The target is a DUF4031 domain-containing protein.

Target sequence: MAVYVDDMKWPFKGMVMCHMLADTTEELHAMAALLGMERRWVQYPGTPKEHYDIPMQRRVLAVEAGAIEVNWRFVVGLIRSRRDDAT

Starting antibody Fv, numbered sequentially along each chain: VH: EVQLQQSGAELVRPGASVKLSCKASGYSFTDSVIHWVKQTPVHGLEWIGAILVQLGNSVYNQKFKGKATLTADISSTTAYMELRSLTSEDSAVYFCISGLLAGGKDYWGQGTTLTVSS VL: DIVMTQSPSSLAVSAGEKVTLSCKSSQSFSRKYVIQTTLAWYQQKPGLSPTLLIYWASSRASGVPDRFTGSGSGTDFTLTITSVQAEDLAVYYCKQYGKGRTFGGGTKLEIK

Here is the predicted structure of the unmutated complex.
Amino acid sequence: MAVYVDDMKWPFKGMVMCHMLADTTEELHAMAALLGMERRWVQYPGTPKEHYDIPMQRRVLAVEAGAIEVNWRFVVGLIRSRRDDAT
Amino acid sequence: EVQLQQSGAELVRPGASVKLSCKASGYSFTDSVIHWVKQTPVHGLEWIGAILVQLGNSVYNQKFKGKATLTADISSTTAYMELRSLTSEDSAVYFCISGLLAGGKDYWGQGTTLTVSS
Amino acid sequence: DIVMTQSPSSLAVSAGEKVTLSCKSSQSFSRKYVIQTTLAWYQQKPGLSPTLLIYWASSRASGVPDRFTGSGSGTDFTLTITSVQAEDLAVYYCKQYGKGRTFGGGTKLEIK
Repeated sequence: MAVYVDDMKWPFKGMVMCHMLADTTEELHAMAALLGMERRWVQYPGTPKEHYDIPMQRRVLAVEAGAIEVNWRFVVGLIRSRRDDAT
Repeated sequence: EVQLQQSGAELVRPGASVKLSCKASGYSFTDSVIHWVKQTPVHGLEWIGAILVQLGNSVYNQKFKGKATLTADISSTTAYMELRSLTSEDSAVYFCISGLLAGGKDYWGQGTTLTVSS
Repeated sequence: DIVMTQSPSSLAVSAGEKVTLSCKSSQSFSRKYVIQTTLAWYQQKPGLSPTLLIYWASSRASGVPDRFTGSGSGTDFTLTITSVQAEDLAVYYCKQYGKGRTFGGGTKLEIK
């Protein structure tokens, strides 16, 4: 139901990247598919850190499609929360 | 001036399909996301789904998976929503929406009234 | 799913009065480190499509008069209309767009 895009920016191959995470794996991959991201680009699949690295142009479209803009500290908290729920 | 012009009212029989259109002008249609919303007196406003025009990829509210199909034609700057296997529950006003909630503007079409009646 | 509950369901006031409309969510989406609160208010005048009044809980959309003020955080949000005008006759909807997209049931405002 919720997808998050953070404000951590870094250069990669002429693009500027950020992280995209979600409350569930299903939501993450649904947004990734919407954005034309290939499933094989997912980082840390099946773990609390599961996410995509997306370019800023795709970030804009993710927000238009309903992604929530968050500070990177939110991402840290989300990962921590998932790790705790897994125990 | 941004405008979304929706197709006219539809009267259809149960079991049929209908394809509603939403013609966009005044902005870069290709670089946008188009949302669709259903309005009824009973349920109010319900989000149906969204289409990323550039790629033609869509995401749907689970309630509308299998009911609605979203497409777009870049050459005519028109978004479409097809509703299949119509029942009286599908009678509603349907809106298309373009714009950024985060950018402080969205643009709504005028709505298309669909009546499903035998 | 997040449920958005609006109250009252309807009210009638005299022109010039102040009104406060409530929107409550079943879950908080105003959380630490969220950059913008994903809560909006819409106005739908009779026979017309909705128009955006407020986004990010408290930011007025372009062209919206100063008498419209959005506020709130956590689960409790309000739309305040100071000095209500006859043209404010409408149904007002809140919408959350952070965890899916859910509209409130609306509040009908009538002017006596």

All structures and binding changes here are computed predictions, not measurements.

## Mutant 1

Problem: Light G98, in CDR-L3, only grazes target A2, G66 and I68. Is light G98I worth synthesizing for tighter binding?

Solution: No, it is predicted to bind worse and is set aside. The isoleucine rests against target I68, and heavy L101 gains contact with target E64. Added contact does not pay here, perhaps because the loop needs glycine's small size or flexibility.

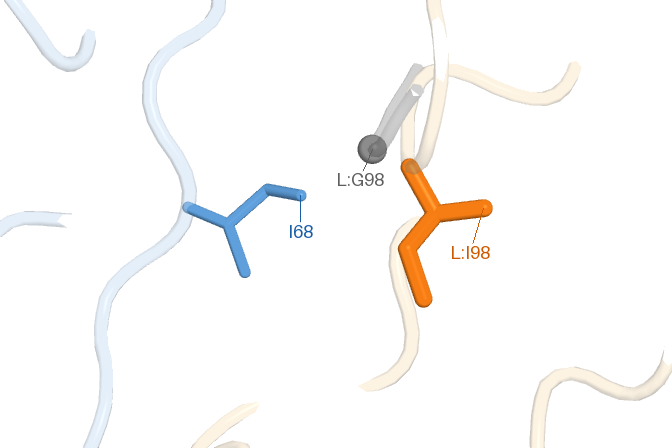
Light G98I beside target I68, with the old side chain gray, the new one orange and the target blue. Each close-up shows one of several predicted models, with close polar atoms joined by dashes; the discussion ignores those that don't recur across predictions.

## Mutant 2

Problem: In CDR-L1, light R31 hydrogen-bonds to target Y4 and touches F74. Light Y33 pairs backbones with target N71 and lies against N71, R73 and F74. Does light R31Y/Y33M leave predicted binding unchanged?

Solution: No, it falls sharply, and the parent sequence stays. The mutant cannot be placed reliably on the target. Both edits disturb the patch around target F74, so either could be responsible.

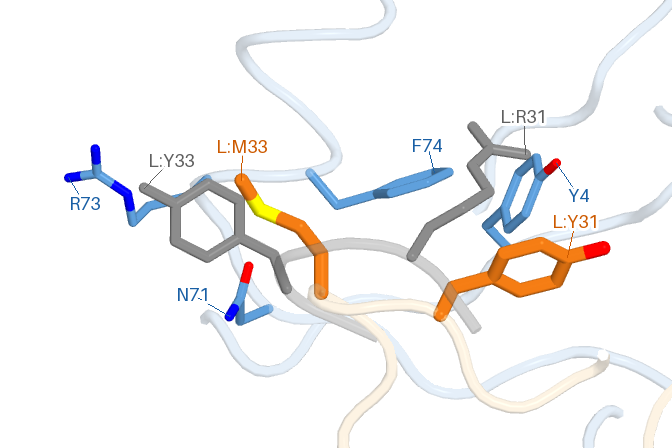
Light R31Y/Y33M with target Y4, N71, R73 and F74.

## Mutant 3

Problem: Light Y33 covers target N71, R73 and F74, while light G98 skims A2, G66 and I68. How would you characterise the predicted binding of light Y33K/G98R?

Solution: Severely impaired, with no trustworthy binding arrangement, so the mutant is dropped. Lysine may bring an unwelcome positive charge near target R73, and arginine adds bulk where isoleucine already fared poorly.

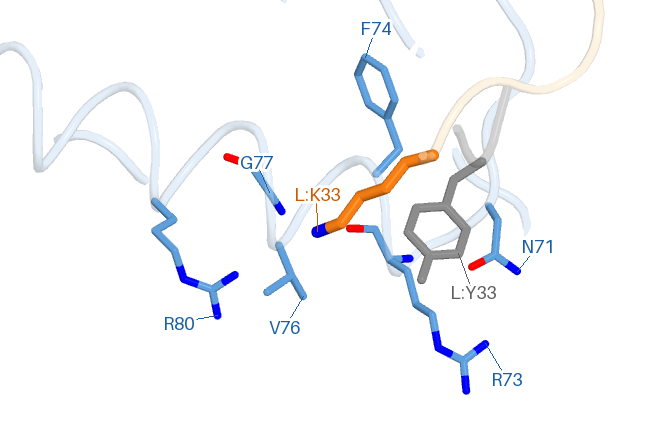
Light Y33K laid onto the parent sequence's pose, with target N71, R73, F74, V76, G77 and R80.

## Mutant 4

Problem: Light Q36, in CDR-L1, brushes target E69. Where does light Q36H land relative to the parent sequence?

Solution: Above it in predicted binding, so it becomes the parent sequence. Histidine also only brushes target E69, and light K99 loses contact with target A2. These contacts do not explain the gain.

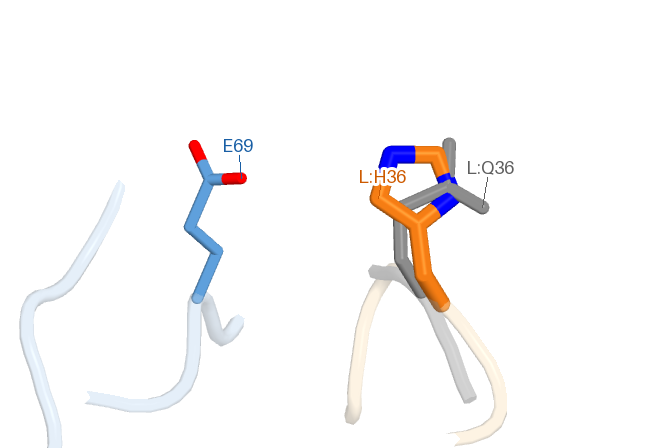
Light Q36H beside target E69.

## Mutant 5

Problem: Heavy V33, in CDR-H1, sits against target E64 and A65. Light I35, in CDR-L1, pairs backbones with target E69 and touches E69 and V70, while light G98 grazes A2 and I68. Is heavy V33N with light I35L/G98A predicted to be better, worse or tied?

Solution: Worse, and nothing is kept. The asparagine hydrogen-bonds to target E64, and the leucine keeps the pairing while reaching D7 and N71. The alanine makes little contact. New bonds form elsewhere, but heavy H35 loses its bond to the target E64 backbone, and light G100 its bond to target M1. Those losses may outweigh the gains, though no single edit can be blamed.

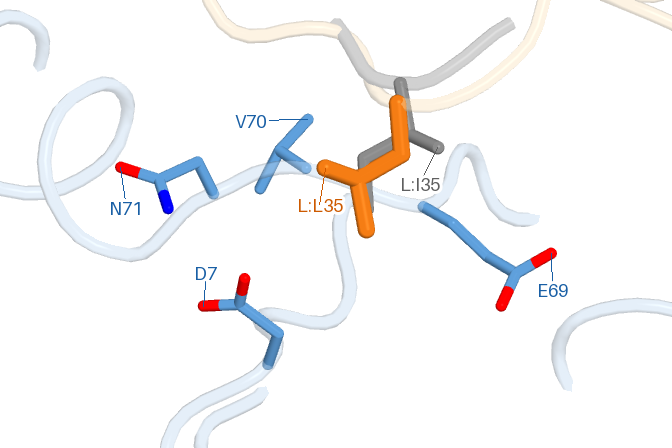
Light I35L with target D7, E69, V70 and N71.

## Mutant 6

Problem: Heavy L100, in CDR-H3, just reaches target E64, and light H36 just reaches E69. Light Y33 lies across target N71, R73 and F74. Is heavy L100I with light Y33Q/H36N worth making for tighter binding?

Solution: No, predicted binding is far worse, and the parent sequence stands. No dependable complex emerges. Losing the tyrosine ring is a plausible cause, but the mutant also gives up the beneficial histidine.

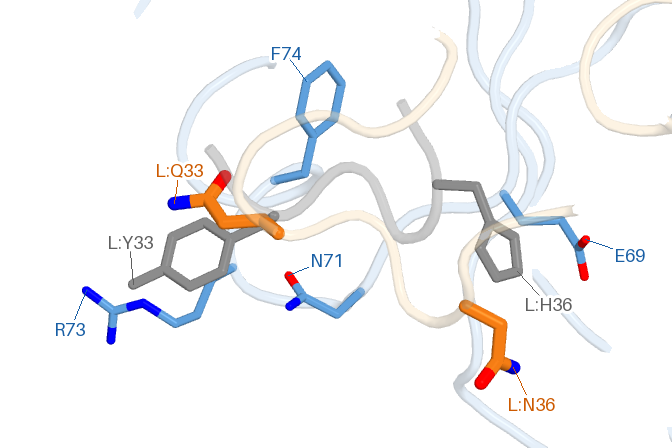
Light Y33Q/H36N with target E69, N71, R73 and F74.

## Mutant 7

Problem: Heavy D31, in CDR-H1, skims target L61 and E64. Light Y97, in CDR-L3, skims target I68. Does heavy D31N with light Y97H leave predicted binding unchanged?

Solution: No, it rises, and both edits join the parent sequence. The new residues remain peripheral, with the histidine also grazing target G66, while light R101 gains a hydrogen bond to the target A65 backbone. Removing a negative charge near target E64 may help, but neither edit is tested alone.

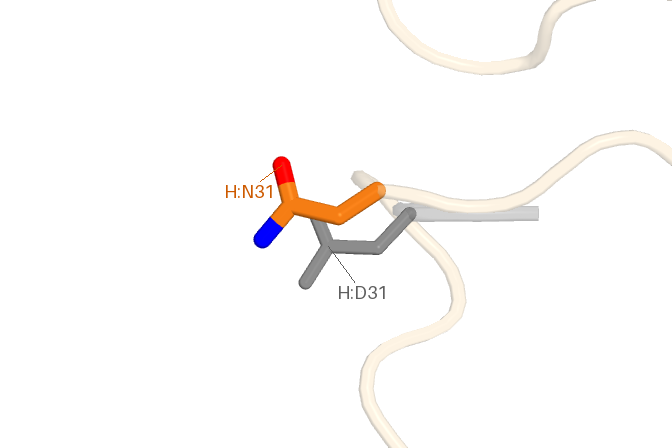
Heavy D31N, with no target residue close enough to be drawn.

## Mutant 8

Problem: Light K32, in CDR-L1, has only glancing contact with target F74. How would you describe the predicted binding of light K32P?

Solution: Essentially unchanged, so the lysine stays. Proline touches target F74 just as faintly, suggesting that this position needs neither a charge nor a long side chain.

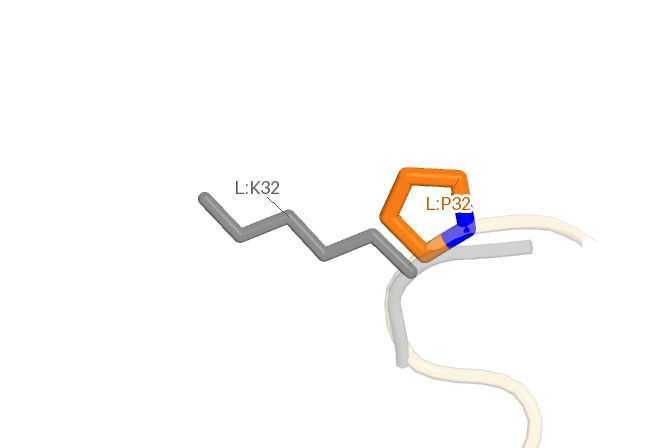
Light K32P, with no target residue near enough to show.

## Mutant 9

Problem: In CDR-H2, heavy A50 grazes target L34, and heavy N57 and V59 press against it. Heavy N57 also hydrogen-bonds to the backbone of target A33 and L34. Where does heavy A50Y/N57K/V59E land relative to the parent sequence?

Solution: Far below it in predicted binding, so it is discarded. All the new side chains touch target L34, and the tyrosine reaches A65. However, the asparagine's bonds disappear, as does the backbone bond between light G100 and target M1. Surrounding a hydrophobic leucine with charges while giving up hydrogen bonds is probably a poor exchange.

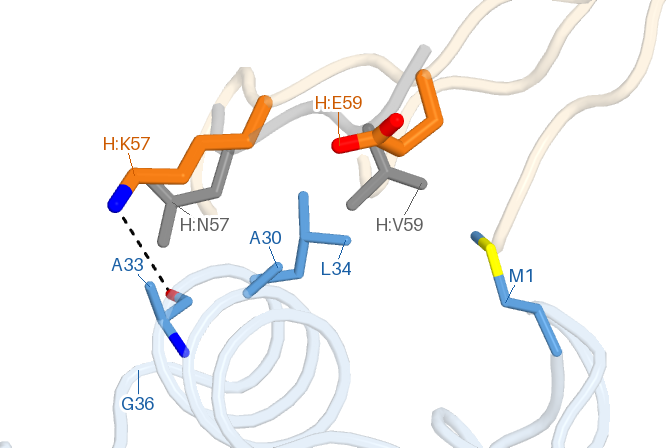
Heavy N57K/V59E with target M1, A30, A33, L34 and G36.

## Mutant 10

Problem: Heavy L101, in CDR-H3, has no consistent contact with the target in this parent sequence. Is heavy L101A predicted to be better, worse or tied?

Solution: Tied, and the leucine remains. Alanine makes no lasting contact either. Heavy A102 now meets target V63, and light I35 meets target D7 and N71, without evident benefit. The leucine side chain appears dispensable.

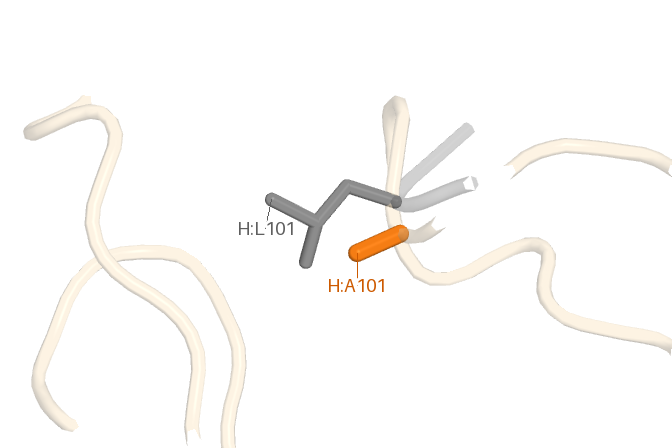
Heavy L101A, with no target residue within drawing range.

## Mutant 11

Problem: Heavy V33 nestles against target E64 and A65, and its backbone hydrogen-bonds to E64. Is heavy V33H worth synthesizing for tighter binding?

Solution: No, it is predicted to bind far worse and is rejected. Histidine instead contacts target L34 and L61, bonding to the L34 backbone. Heavy H35 and N57 lose their bonds to the backbones of target E64 and L34, respectively, and heavy L52 loses target L61. The larger, polar ring seems to unsettle its neighbours, which suggests that this spot suits a compact, nonpolar residue.

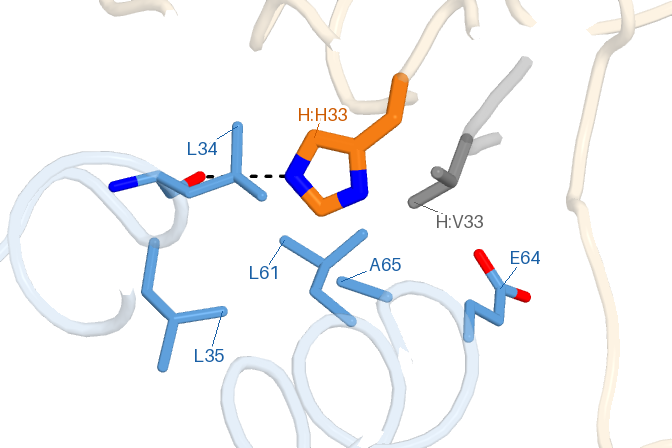
Heavy V33H with target L34, L35, L61, E64 and A65.

## Mutant 12

Problem: Heavy L52, in CDR-H2, touches target L34, L35 and L61. Light I35 runs along target E69 and V70, and light R101, in CDR-L3, bonds to the target A65 backbone. Does heavy L52V with light I35L/R101M leave predicted binding unchanged?

Solution: No, it improves, and all three edits enter the parent sequence. Valine retains target L34 and L61. Leucine keeps the backbone pairing with target E69 and extends to N71, while methionine has no persistent contact. A better hydrophobic fit is possible, but credit cannot be divided, and light I35L also appeared in the unsuccessful mutant 5.

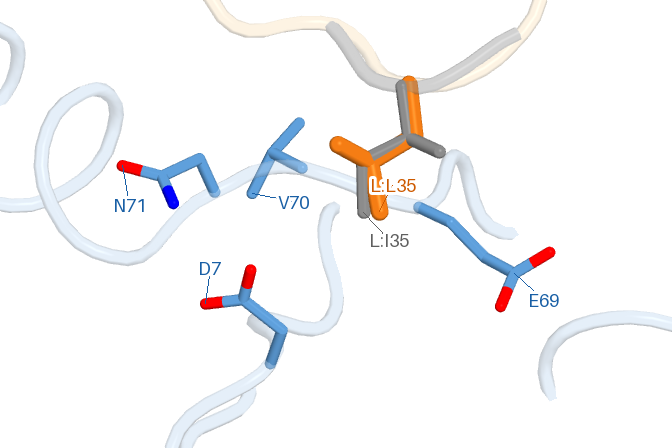
Light I35L alongside target D7, E69, V70 and N71.

## Mutant 13

Problem: Heavy V52 touches target L34 and L61. Light Y33 lies on target N71, R73 and F74, and light H36 grazes E69. How would you characterise the predicted binding of heavy V52F with light Y33D/H36R?

Solution: Greatly impaired, so the parent sequence holds. Yet aspartate keeps the backbone pairing with target N71 and forms a salt bridge with R73, arginine forms one with target E69, and phenylalanine adds target L35 and A65. Light L35 does lose target N71, but the contacts hardly explain the drop. Exposed salt bridges may not make up for a lost aromatic ring, or phenylalanine may crowd its site.

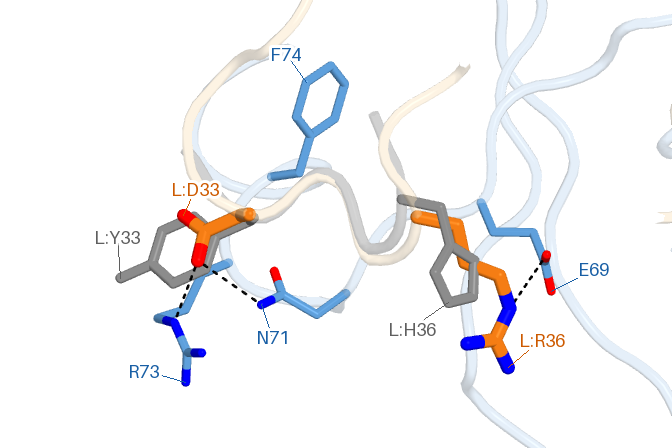
Light Y33D/H36R with target E69, N71, R73 and F74.

## Mutant 14

Problem: Heavy L55, in CDR-H2, leans on target L35. Light R31 bonds to target Y4, light Y33 engages N71 and R73, and both touch F74. Where does heavy L55S with light R31I/Y33I land relative to the parent sequence?

Solution: Below it in predicted binding, and no edit is retained. Both isoleucines touch target F74, but their predecessors' contacts with Y4, N71 and R73 are gone. Serine bonds to the target L34 backbone, while heavy N57 loses its bond there and heavy V52 loses target L61. Hydrophobic contact with target F74 seems insufficient to offset these losses.

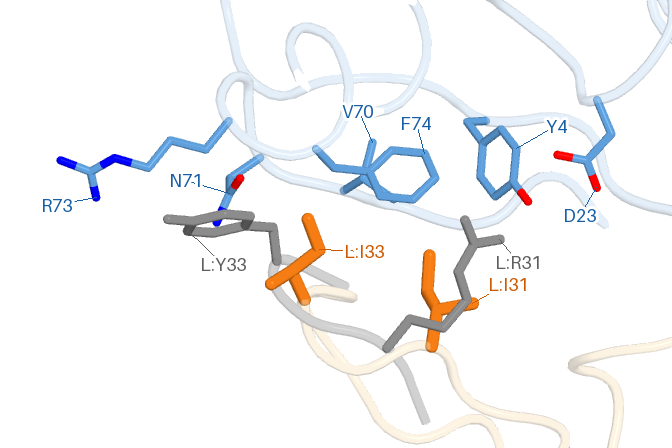
Light R31I/Y33I with target Y4, D23, V70, N71, R73 and F74.

## Mutant 15

Problem: Heavy V33 touches target L61 and E64 and bonds to E64 through its backbone. Heavy L101 now touches target E64 too, and light V34, in CDR-L1, meets target I68 and F74. Is heavy V33Y/L101W with light V34L predicted to be better, worse or tied?

Solution: Much worse, with no credible placement on the target, so it is dropped. Every edit adds bulk, making crowding a likely cause. Heavy position 33 is a natural suspect given mutant 11, though it is not isolated here.

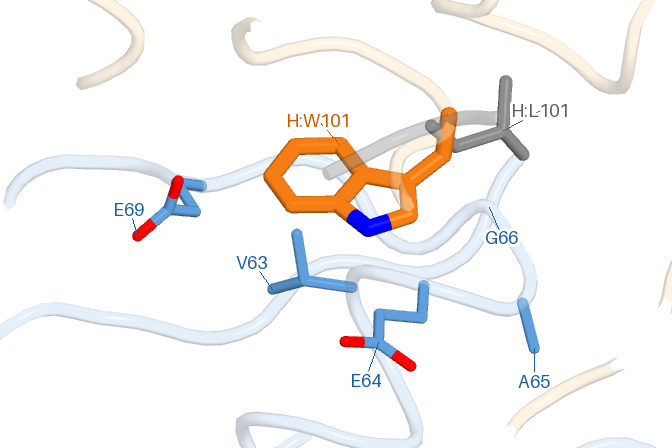
Heavy L101W laid onto the parent sequence's pose, with target V63, E64, A65, G66 and E69.

## Mutant 16

Problem: Heavy S32, in CDR-H1, brushes target E64, and heavy L101 rests against it. Is heavy S32G/L101D worth making for tighter binding?

Solution: Probably not; predicted binding looks unchanged, and the parent sequence stays. Glycine grazes target L61 and E64, while aspartate makes no regular contact. Light H97 gains target G66, and light Y33 loses its packing against target N71. As with alanine, the leucine seems little missed.

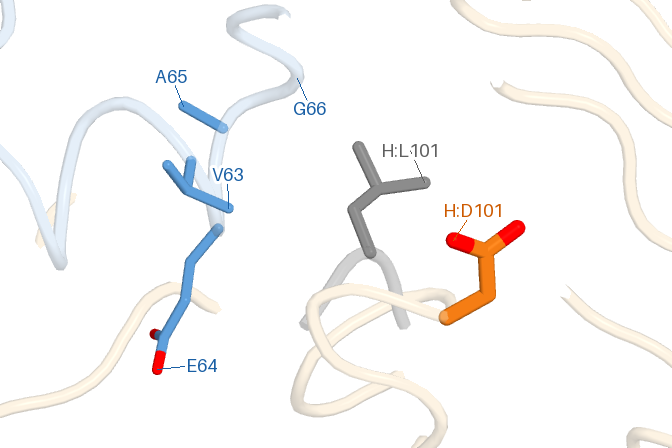
Heavy L101D with target V63, E64, A65 and G66.

## What the predictions favor

The best design is mutant 12, carrying heavy D31N/L52V and light I35L/Q36H/Y97H/R101M. It has a confidently modelled interface and is predicted to bind far better than the start.

Final sequence: VH: EVQLQQSGAELVRPGASVKLSCKASGYSFTNSVIHWVKQTPVHGLEWIGAIVVQLGNSVYNQKFKGKATLTADISSTTAYMELRSLTSEDSAVYFCISGLLAGGKDYWGQGTTLTVSS VL: DIVMTQSPSSLAVSAGEKVTLSCKSSQSFSRKYVLHTTLAWYQQKPGLSPTLLIYWASSRASGVPDRFTGSGSGTDFTLTITSVQAEDLAVYYCKQHGKGMTFGGGTKLEIK

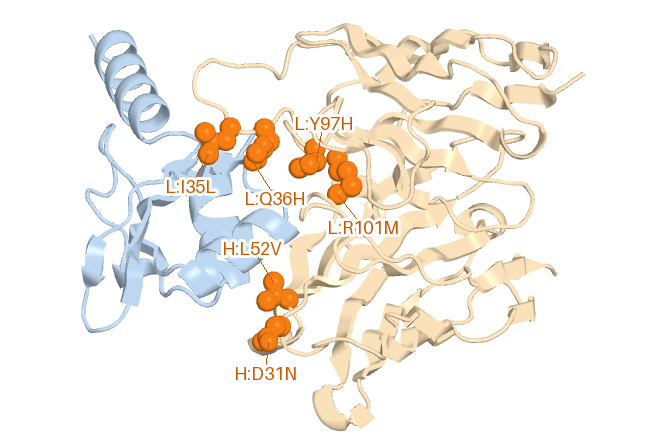
The final complex, with the target pale blue, the binder pale orange and side chains that differ from the start as orange spheres.

On the target's helical patch around L34, L35, L61 and E64, the predictions favor modest hydrophobic side chains: valine at heavy 33, 52 and 59, and leucine at heavy 55. Heavy H35 and N57 add hydrogen bonds to exposed target backbone.

Along target I68 to F74, they favor CDR-L1 pairing its backbone with E69 and N71, with aliphatic residues at light 34 and 35, arginine at light 31 and tyrosine at light 33. Every mutant replacing that tyrosine fares worse, although always alongside other edits. Histidine at light 36 helps for reasons the contacts leave open.

Light 32 and heavy 101 tolerate the proline and smaller residues tried there, respectively, without gain. The predictions argue against enlarging light G98, putting bulky or polar residues at heavy 33, crowding target L34 with bulk and charge, and assuming that extra contacts or salt bridges mean tighter binding.